Side-chain replacements in an antibody against a Brochothrix DUF1033 protein

The target, a DUF1033 family protein from Brochothrix: MHWTVIETESFNEPWWFFEDWREDIISERQLATESLALTAYQSAFERLATTYPYHQVKEQQAAFWCEEEKSFCEECDDDLQVFHGLLLLKDGKSS

The starting antibody Fv: VH: EVKLQESGAELVKPGASVKLSCKASGYTFTKGVMDWVKQRPGQGLEWIGNINPDNGFTNYNEKFKNKATLTVDTSSSTAYMQLSSLTSDDSAVYYCARAPDDDVEEPTQYGRFWGQGTSVTVSS VL: DIVMTQSQKFMSTSVGDRVSITCKASQNVYDLLSWYQQKPGKSPKPLIYWASRRNTGVPDRFTGSRSGTDFTLTISNVQSEDLADYFCEQVLSGPRTFGAGTKLELK

Folding the sequences together gives this model.
């Protein structure tokens, strides 16, 4: 049984799980126990909340952003909001 | 073993400033966000704000943004809080507390680590 | 700001009793709630994280639970060393906020 704490950078919040969402992963940690995973998640949560003025939470998933951080999306021909995502997964699944 | 050693008690005059310190040991200082918390006698706890030692970013409770200034010195693994324009309402115990750190293979605890507190007394 | 309400400032008990200390959040904080124990002259001691998980070394007579925005710390078989102040803290959003505390006293 594996617990995974994942950070993403994406034009979408992490909870959408669009087909290619794993391409947005910038950090992935496997933790052996729930206690270690919850601690790692909370440590990352607090770091991101200190860094970014806005966040939204959906159960064991969070998105953090600042309005000034946008990146050019060629498909959209526009600058889109960048979201920093945080996920806690159990055996590769959100809860 | 994680330790947060706070500076000693302060007796200060109204209108002065004071700078409190919190020296960290037993972990990689830049990996844990540091919180500061105020507790007046017989009252609950108030979160002042925090600082990420890795990049110096701060987040303040709006109530304290013109009262407290948070800094770090990574070379000494020390966090600081300066309190300005002191009044009797600033008389309190001030704690530093570190966010849980996931770098430890066998953590001694999963919750936040707290310093012993620094008493500040503002008297005329 | 998220307000954490502990409606009971004091609770009287006897050794061996079962007591429940409550904390109500003004909005949904999910499981991002911690409980602390504090004795006079000491810093807060973490008891519960993630609403229901005991910290290392916390006896299993301490249990935390959540129902929506209502959180409960239950102490079964109260011991004399359990006489202290108990605080909740929400860790969802800044400013992080604490309940005003509940002091557990002997009858």
């Amino acid at each position: 049984m594996h617990w995974t704490v994942i950070e993403t950078e994406s034009f979408n919040e992490p909870w959408w799980f669009f087909e290619d969402w794993r391409e947005d992963i910038i950090s992935e940690r496997q933790l052996a126990t729930e206690s270690l995973a919850l601690t790692a998640y909370q440590s990352a949560f607090e770091r991101l909340a200190t860094t970014y003025p806005y966040h939204q939470v959906k159960e064991q998933q969070a998105a953090f952003w600042c309005e000034e951080e946008k990146s050019f999306c060629e498909e959209c021909d526009d600058d889109l909001q960048v979201f920093h995502g945080l996920l806690l997964l159990k055996d590769g699944k959100s809860s | 073993e994680v330790k947060l050693q706070e500076s000693g008690a302060e007796l200060v005059k109204p209108g002065a400033s004071v700078k409190l310190s919190c020296k960290a040991s037993g972990y990689t200082f830049t990996k844990g966000v540091m919180d500061w918390v105020k507790q007046r006698p017989g009252q609950g706890l108030e979160w002042i704000g925090n600082i990420n030692p890795d990049n110096g970013f701060t987040n303040y409770n709006e109530k304290f943004k013109n009262k407290a200034t948070l800094t770090v010195d990574t070379s000494s693994s020390t966090a600081y809080m300066q309190l300005s324009s002191l009044t009797s309402d600033d008389s309190a115990v001030y704690y530093c507390a570190r966010a849980p750190d996931d770098d430890v293979e066998e953590p001694t605890q999963y919750g936040r680590f707290w310093g012993q507190g620094t008493s500040v007394t503002v008297s005329s | 700001d998220i307000v954490m309400t502990q409606s009971q400032k004091f609770m009287s008990t006897s050794v061996g009793d079962r007591v429940s200390i409550t904390c109500k959040a003004s909005q949904n904080v999910y499981d991002l709630l911690s409980w602390y124990q504090q004795k006079p002259g000491k810093s807060p001691k973490p008891l519960i994280y993630w609403a229901s998980r005991r910290n290392t070394g916390v006896p299993d007579r301490f249990t935390g639970s959540r129902s929506g925005t209502d959180f409960t710390l239950t102490i079964s078989n109260v011991q004399s060393e359990d006489l202290a102040d108990y605080f909740c803290e929400q860790v969802l959003s800044g400013p992080r906020t604490f309940g005003a505390g509940t002091k557990l006293e002997l009858k």

The site is a helical stretch from target Glu34 to Thr51, together with Arg29 and a strand-and-loop segment from His55 to Gln61. Antibody residues are labelled HC (heavy chain) or LC (light chain) and numbered sequentially along each chain; unlabelled residues belong to the target. All structures and outcomes here are computed predictions, not measurements.

1. Q: What does LC p.Leu92Val/p.Arg96Lys do in CDR-L3? A: The pair is expected to enhance affinity and is carried forward. LC Val92 keeps the backbone hydrogen bond to target His55 but loses contact with Val57, while LC Lys96 preserves the salt bridge to Glu46. LC Leu32 gains contact with Gln42. The smaller side chains may let neighbouring loops settle, though neither replacement can be credited alone.

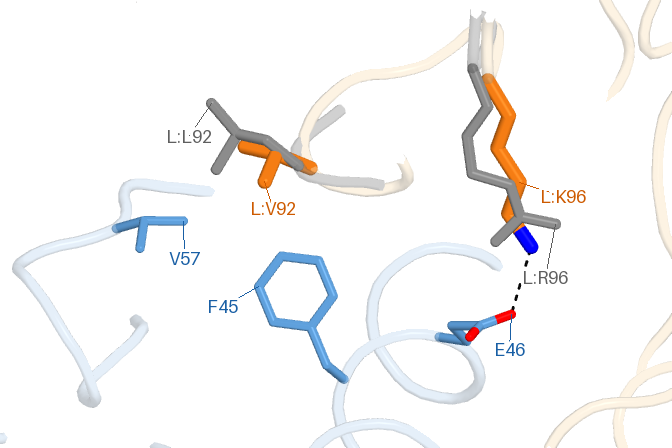
LC p.Leu92Val/p.Arg96Lys, with old side chains gray, new ones orange, and target Phe45, Glu46 and Val57 blue. Throughout, dashed lines are the polar contacts of just the one model drawn; some don't hold up in repeat predictions, and the text doesn't count them.

2. Q: How does HC p.Asn50Arg/p.Ala99Glu/p.Tyr110Phe compare with the best design so far? A: The predicted effect is negative, so it is dropped. HC Arg50 retains the hydrogen bond to Thr50, and HC Phe110 touches Leu36 as well as Ser35. However, HC Glu99 puts an acid beside target Glu46, where alanine made little contact, which suggests repulsion. Contacts with Arg47 and Thr51 also disappear.

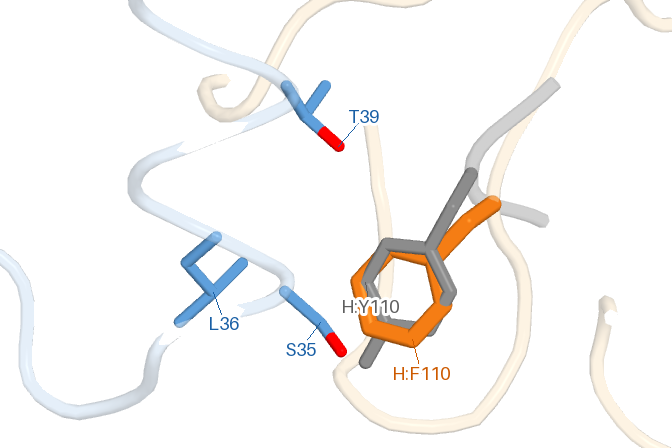
HC p.Tyr110Phe beside target Ser35, Leu36 and Thr39.

3. Q: What about HC p.Tyr110Lys / LC p.Val91Thr? A: This variant is expected to reduce affinity greatly and is discarded. Beforehand, HC Tyr110 rests against Ser35, and LC Val91 grazes Gln42, Phe45 and Glu46. The variant cannot be placed reliably on the target, so contacts cannot explain the loss.

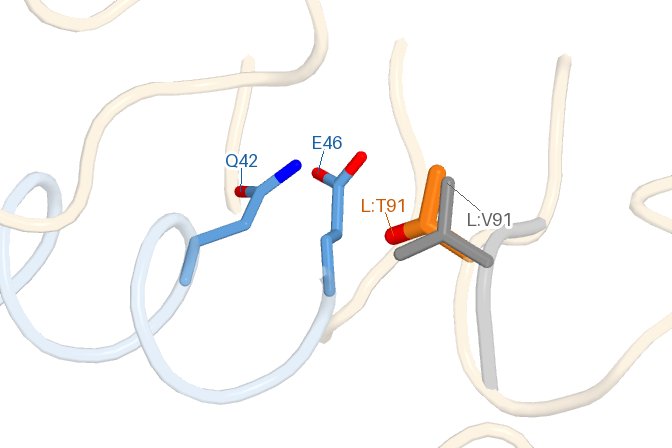
LC p.Val91Thr overlaid on the earlier design's pose, with target Gln42 and Glu46.

4. Q: What happens with LC p.Tyr30Asn in CDR-L1? A: Predicted affinity is essentially unchanged, and tyrosine stays. Asparagine still touches Glu59 but gives up both the packing against Val57 and the hydrogen bond to its backbone. Those contacts seem dispensable in this setting.

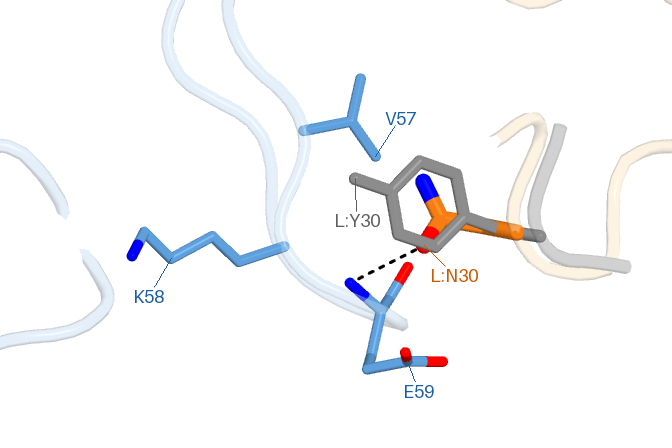
LC p.Tyr30Asn with target Val57, Lys58 and Glu59.

5. Q: How does HC p.Asp102Tyr / LC p.Tyr49Gln/p.Val92Leu fare? A: Its predicted effect is strongly negative, and it is set aside. In CDR-H3, HC Tyr102 keeps a backbone hydrogen bond to Arg29 but forfeits the salt bridge and contacts with Thr39, Ala40 and Ser43. In the framework, LC Gln49 loses the Ser35 hydrogen bond and Leu38 contact. LC Leu92 regains Val57, apparently too little to compensate.

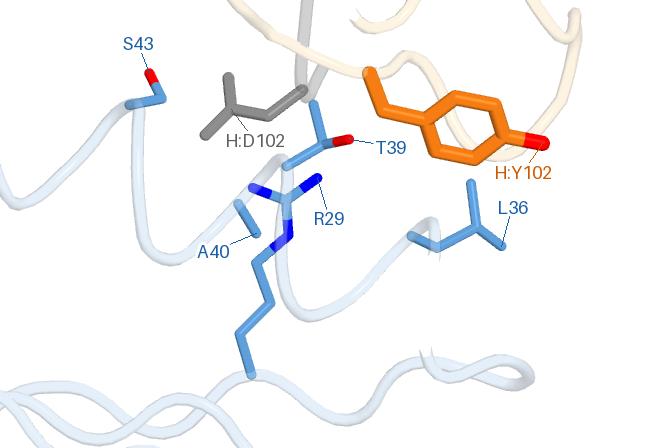
HC p.Asp102Tyr with target Arg29, Thr39, Ala40 and Ser43.

6. Q: What follows from LC p.Leu32Val in CDR-L1? A: It is expected to reduce affinity, so leucine stays. Leucine lies against Gln42 and Phe45, whereas the shorter valine only brushes Gln42. Reaching this part of the helix appears to matter. The salt bridge from HC Arg112 to Glu46 is also lost.

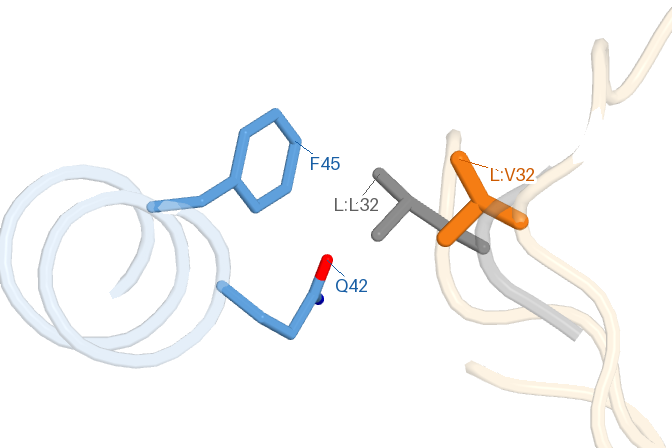
LC p.Leu32Val beside target Gln42 and Phe45.

7. Q: And HC p.Pro100Val in CDR-H3? A: The predicted effect is neutral, and the replacement is not adopted. The backbone hydrogen bond to Ser43 gives way to faint contact with Thr39 and Ser43, while HC Val33 gains Glu46. Neither that bond nor the rigid proline ring seems essential.

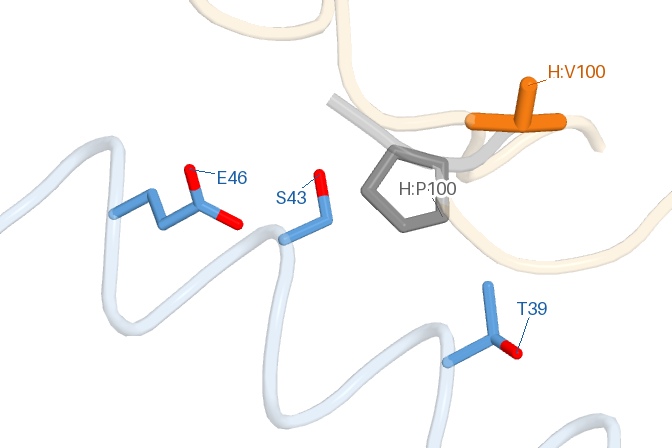
HC p.Pro100Val with target Thr39, Ser43 and Glu46.

8. Q: What does HC p.Asn59His / LC p.Trp50Ile/p.Arg53His do? A: Affinity is expected to fall, and the variant is dropped. HC His59 loses a hydrogen bond to the Ala49 backbone. In CDR-L2, LC Ile50 keeps Leu38 but exchanges Tyr41 and Gln60 for Gln42, while LC His53 trades the Glu34 salt bridge for packing against Glu34 and Leu38. Losing tryptophan's broad ring is one plausible cause.

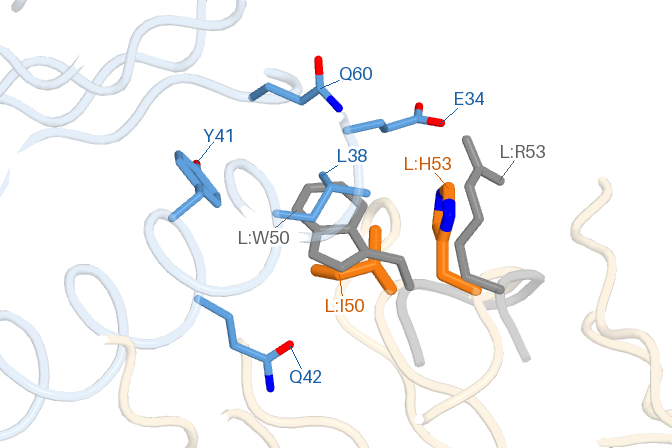
LC p.Trp50Ile/p.Arg53His with target Glu34, Leu38, Tyr41, Gln42 and Gln60.

9. Q: What comes of HC p.Val33Glu/p.Pro107Leu / LC p.Trp50Ser? A: The predicted effect is negative, and none is kept. HC Glu33 largely loses contact with Arg47, while HC Leu107 still meets Leu36. LC Ser50 hydrogen-bonds to Gln42 but no longer covers Leu38, Tyr41 and Gln60. The antibody shifts and sheds contacts with Thr50 and Thr51, making the cause hard to isolate.

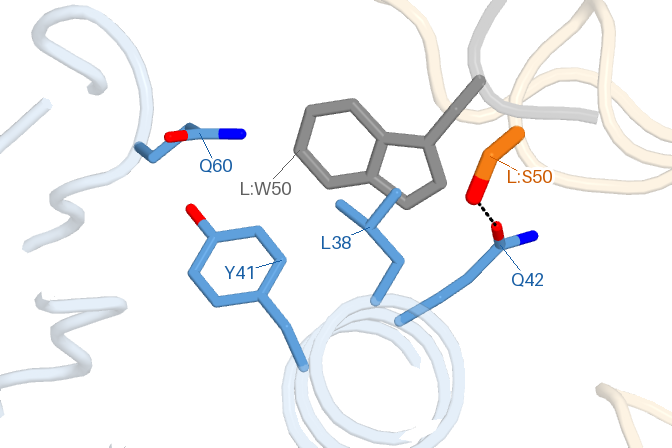
LC p.Trp50Ser with target Leu38, Tyr41, Gln42 and Gln60.

10. Q: How about HC p.Asp102Glu/p.Arg112Gly / LC p.Trp50Tyr? A: The combination is expected to reduce affinity sharply and is discarded. The longer HC Glu102 moves its salt bridge from Arg29 to Arg47 and approaches Glu7, which may repel it. HC Gly112 cannot pair with Glu46. LC Tyr50 still reaches tryptophan's partners, but LC Tyr49 loses its bond to Ser35.

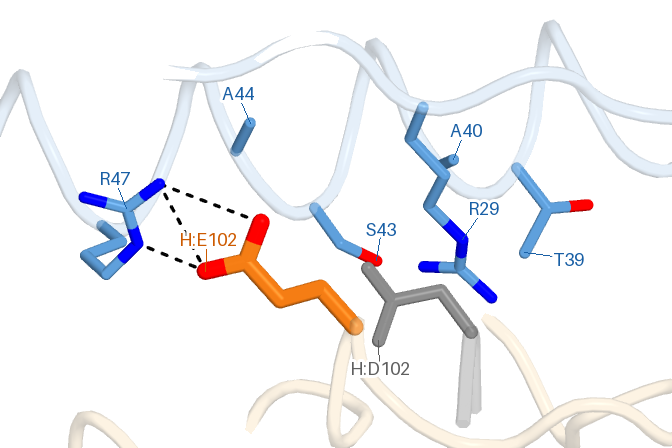
HC p.Asp102Glu with target Arg29, Ser43, Ala44 and Arg47.

11. Q: What happens with LC p.Leu32Tyr? A: The predicted effect is positive, making this the best design so far. Where leucine touched Gln42 and Phe45, tyrosine lies against Tyr41, Phe45 and Val57 and hydrogen-bonds to Tyr41 and the Glu59 backbone. A ring with a polar tip seems well suited to spanning helix and loop. The gain comes despite losing the HC Arg112 salt bridge and bringing LC Asp31 near Glu59.

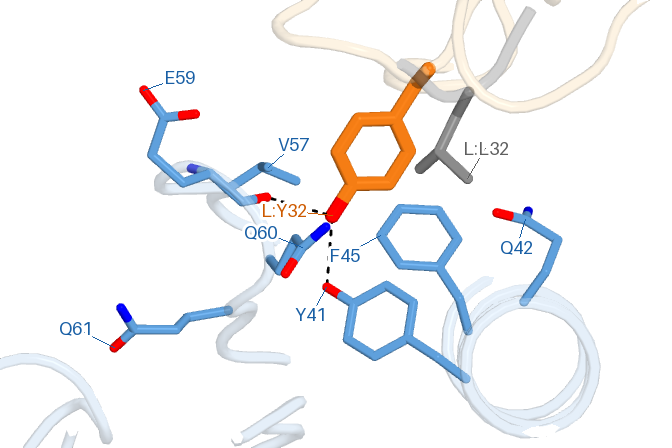
LC p.Leu32Tyr among target Tyr41, Phe45, Val57 and Glu59.

12. Q: How does HC p.Asn50Arg/p.Asp101Ser / LC p.Arg53Phe fare? A: It is expected to enhance affinity, and all three are carried forward. In CDR-H2, HC Arg50 keeps the Thr50 hydrogen bond, lies along Ala49 and Thr50, and forms a Glu46 salt bridge that it lacked alongside HC Glu99 in variant 2. HC Ser101 removes a charge with no steady target partner. LC Phe53 exchanges the Glu34 salt bridge for packing against Glu34 and Leu38. Any of these could contribute.

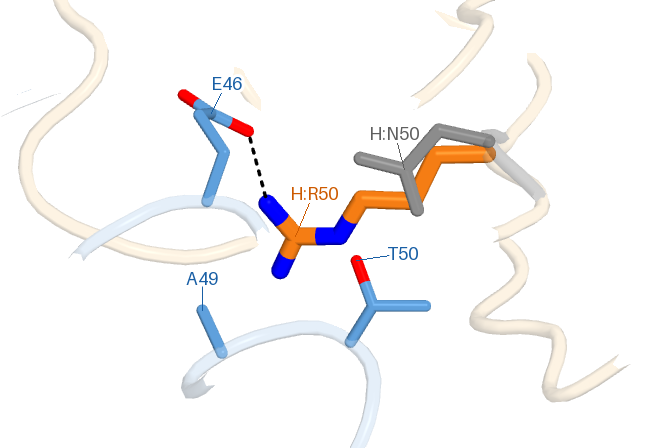
HC p.Asn50Arg beside target Glu46, Ala49 and Thr50.

13. Q: What about HC p.Ile51Leu/p.Asn52Ile / LC p.Tyr32Trp? A: A large reduction in affinity is predicted, so it is dropped. HC position 51 has little contact either way, and HC Ile52 adds Arg47 to its Thr50 contact. LC Trp32 still meets Tyr41 and Phase45 but loses Val57 and tyrosine's hydrogen bonds. That loss probably contributes, though the HC replacements may too.

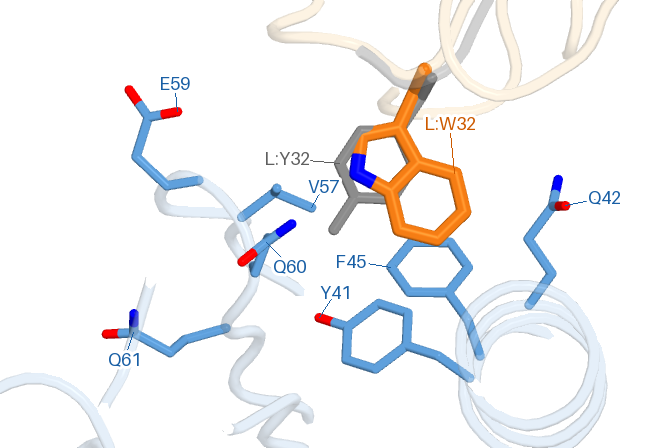
LC p.Tyr32Trp with target Tyr41, Gln42, Phe45, Val57 and Glu59.

14. Q: What does HC p.Phe57Tyr/p.Pro100Ala/p.Tyr110Asn do? A: Expected affinity stays about level, and the best design so far stands. HC Tyr57 adds Thr50 to its Thr51 contact, HC Ala100 preserves proline's interactions with Gln42 and Ser43, and HC Asn110 touches Thr39 instead of Ser35. These positions appear to allow some variation, unless opposing effects cancel.

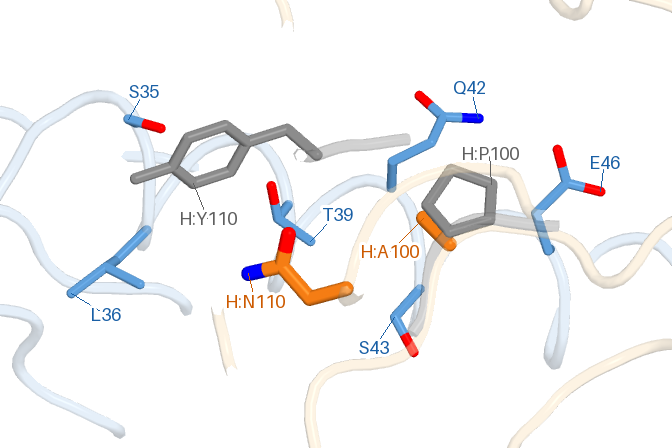
HC p.Pro100Ala/p.Tyr110Asn with target Ser35, Thr39, Gln42 and Ser43.

15. Q: And LC p.Tyr32Phe? A: It is expected to reduce affinity, so tyrosine remains. Phenylalanine keeps the ring contacts with Tyr41, Phe45 and Val57 but lacks the hydrogen bonds to Tyr41 and the Glu59 backbone. Since only the hydroxyl is removed, this comparison suggests that those bonds matter.

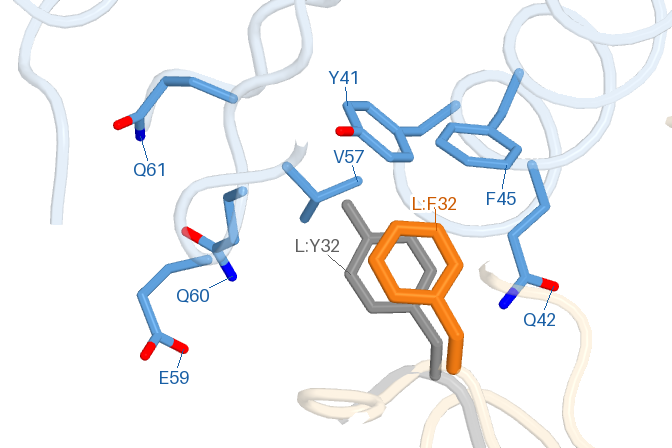
LC p.Tyr32Phe among target Tyr41, Phe45, Val57 and Glu59.

16. Q: What comes of HC p.Tyr110Gly / LC p.Tyr30Lys/p.Val91Pro? A: The predicted effect is negative, and the variant is not kept. HC Gly110 loses Ser35, LC Lys30 loses Val57, and LC Pro91 remains marginal to the interface. The LC Tyr32 hydrogen bond moves from the backbone of Glu59 to that of Lys58, while HC Arg112 regains Glu46. Glycine and proline may also alter their loops' shapes.

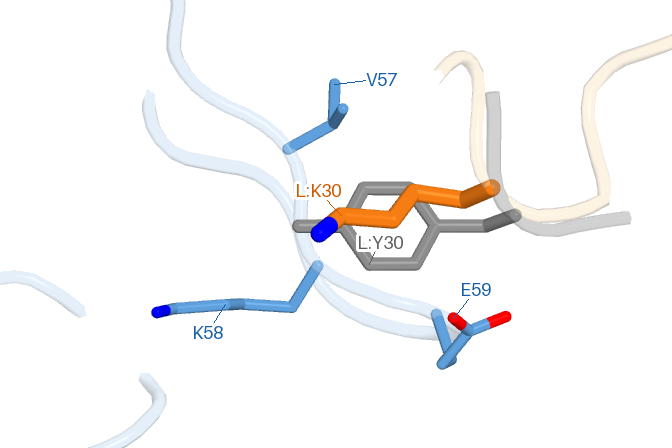
LC p.Tyr30Lys beside target Val57, Lys58 and Glu59.

Variant 12 is the overall best, with predicted affinity far above that of the starting antibody. It carries HC p.Asn50Arg/p.Asp101Ser and LC p.Leu32Tyr/p.Arg53Phe/p.Leu92Val/p.Arg96Lys.

Its sequence: VH: EVKLQESGAELVKPGASVKLSCKASGYTFTKGVMDWVKQRPGQGLEWIGRINPDNGFTNYNEKFKNKATLTVDTSSSTAYMQLSSLTSDDSAVYYCARAPSDDVEEPTQYGRFWGQGTSVTVSS VL: DIVMTQSQKFMSTSVGDRVSITCKASQNVYDYLSWYQQKPGKSPKPLIYWASFRNTGVPDRFTGSRSGTDFTLTISNVQSEDLADYFCEQVVSGPKTFGAGTKLELK

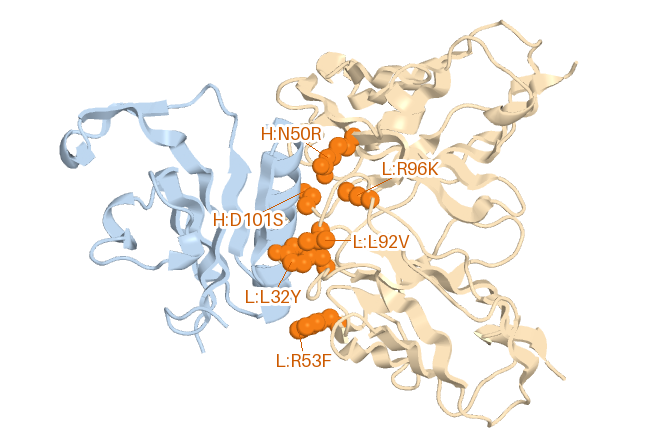
The final complex, with the target pale blue, the antibody pale orange, and side chains that differ from the start as orange spheres.

The predictions most clearly favor tyrosine at LC 32, with its ring against target Tyr41, Phe45 and Val57 and its hydroxyl available for hydrogen bonds. On evidence from combined replacements, they also favor positive side chains at HC 50 and LC 96 around Glu46, a short acid at HC 102 facing Arg29, and aromatic rings at LC 49, 50 and 53 along the helix from Glu34 to Tyr41. LC 30 and HC 57, 100 and 110 tolerate certain alternatives.

The predictions argue against shrinking LC 32 or removing its hydroxyl. More tentatively, they disfavor adding an acid beside Glu46, enlarging HC Asp102, or replacing LC Trp50 with a smaller side chain.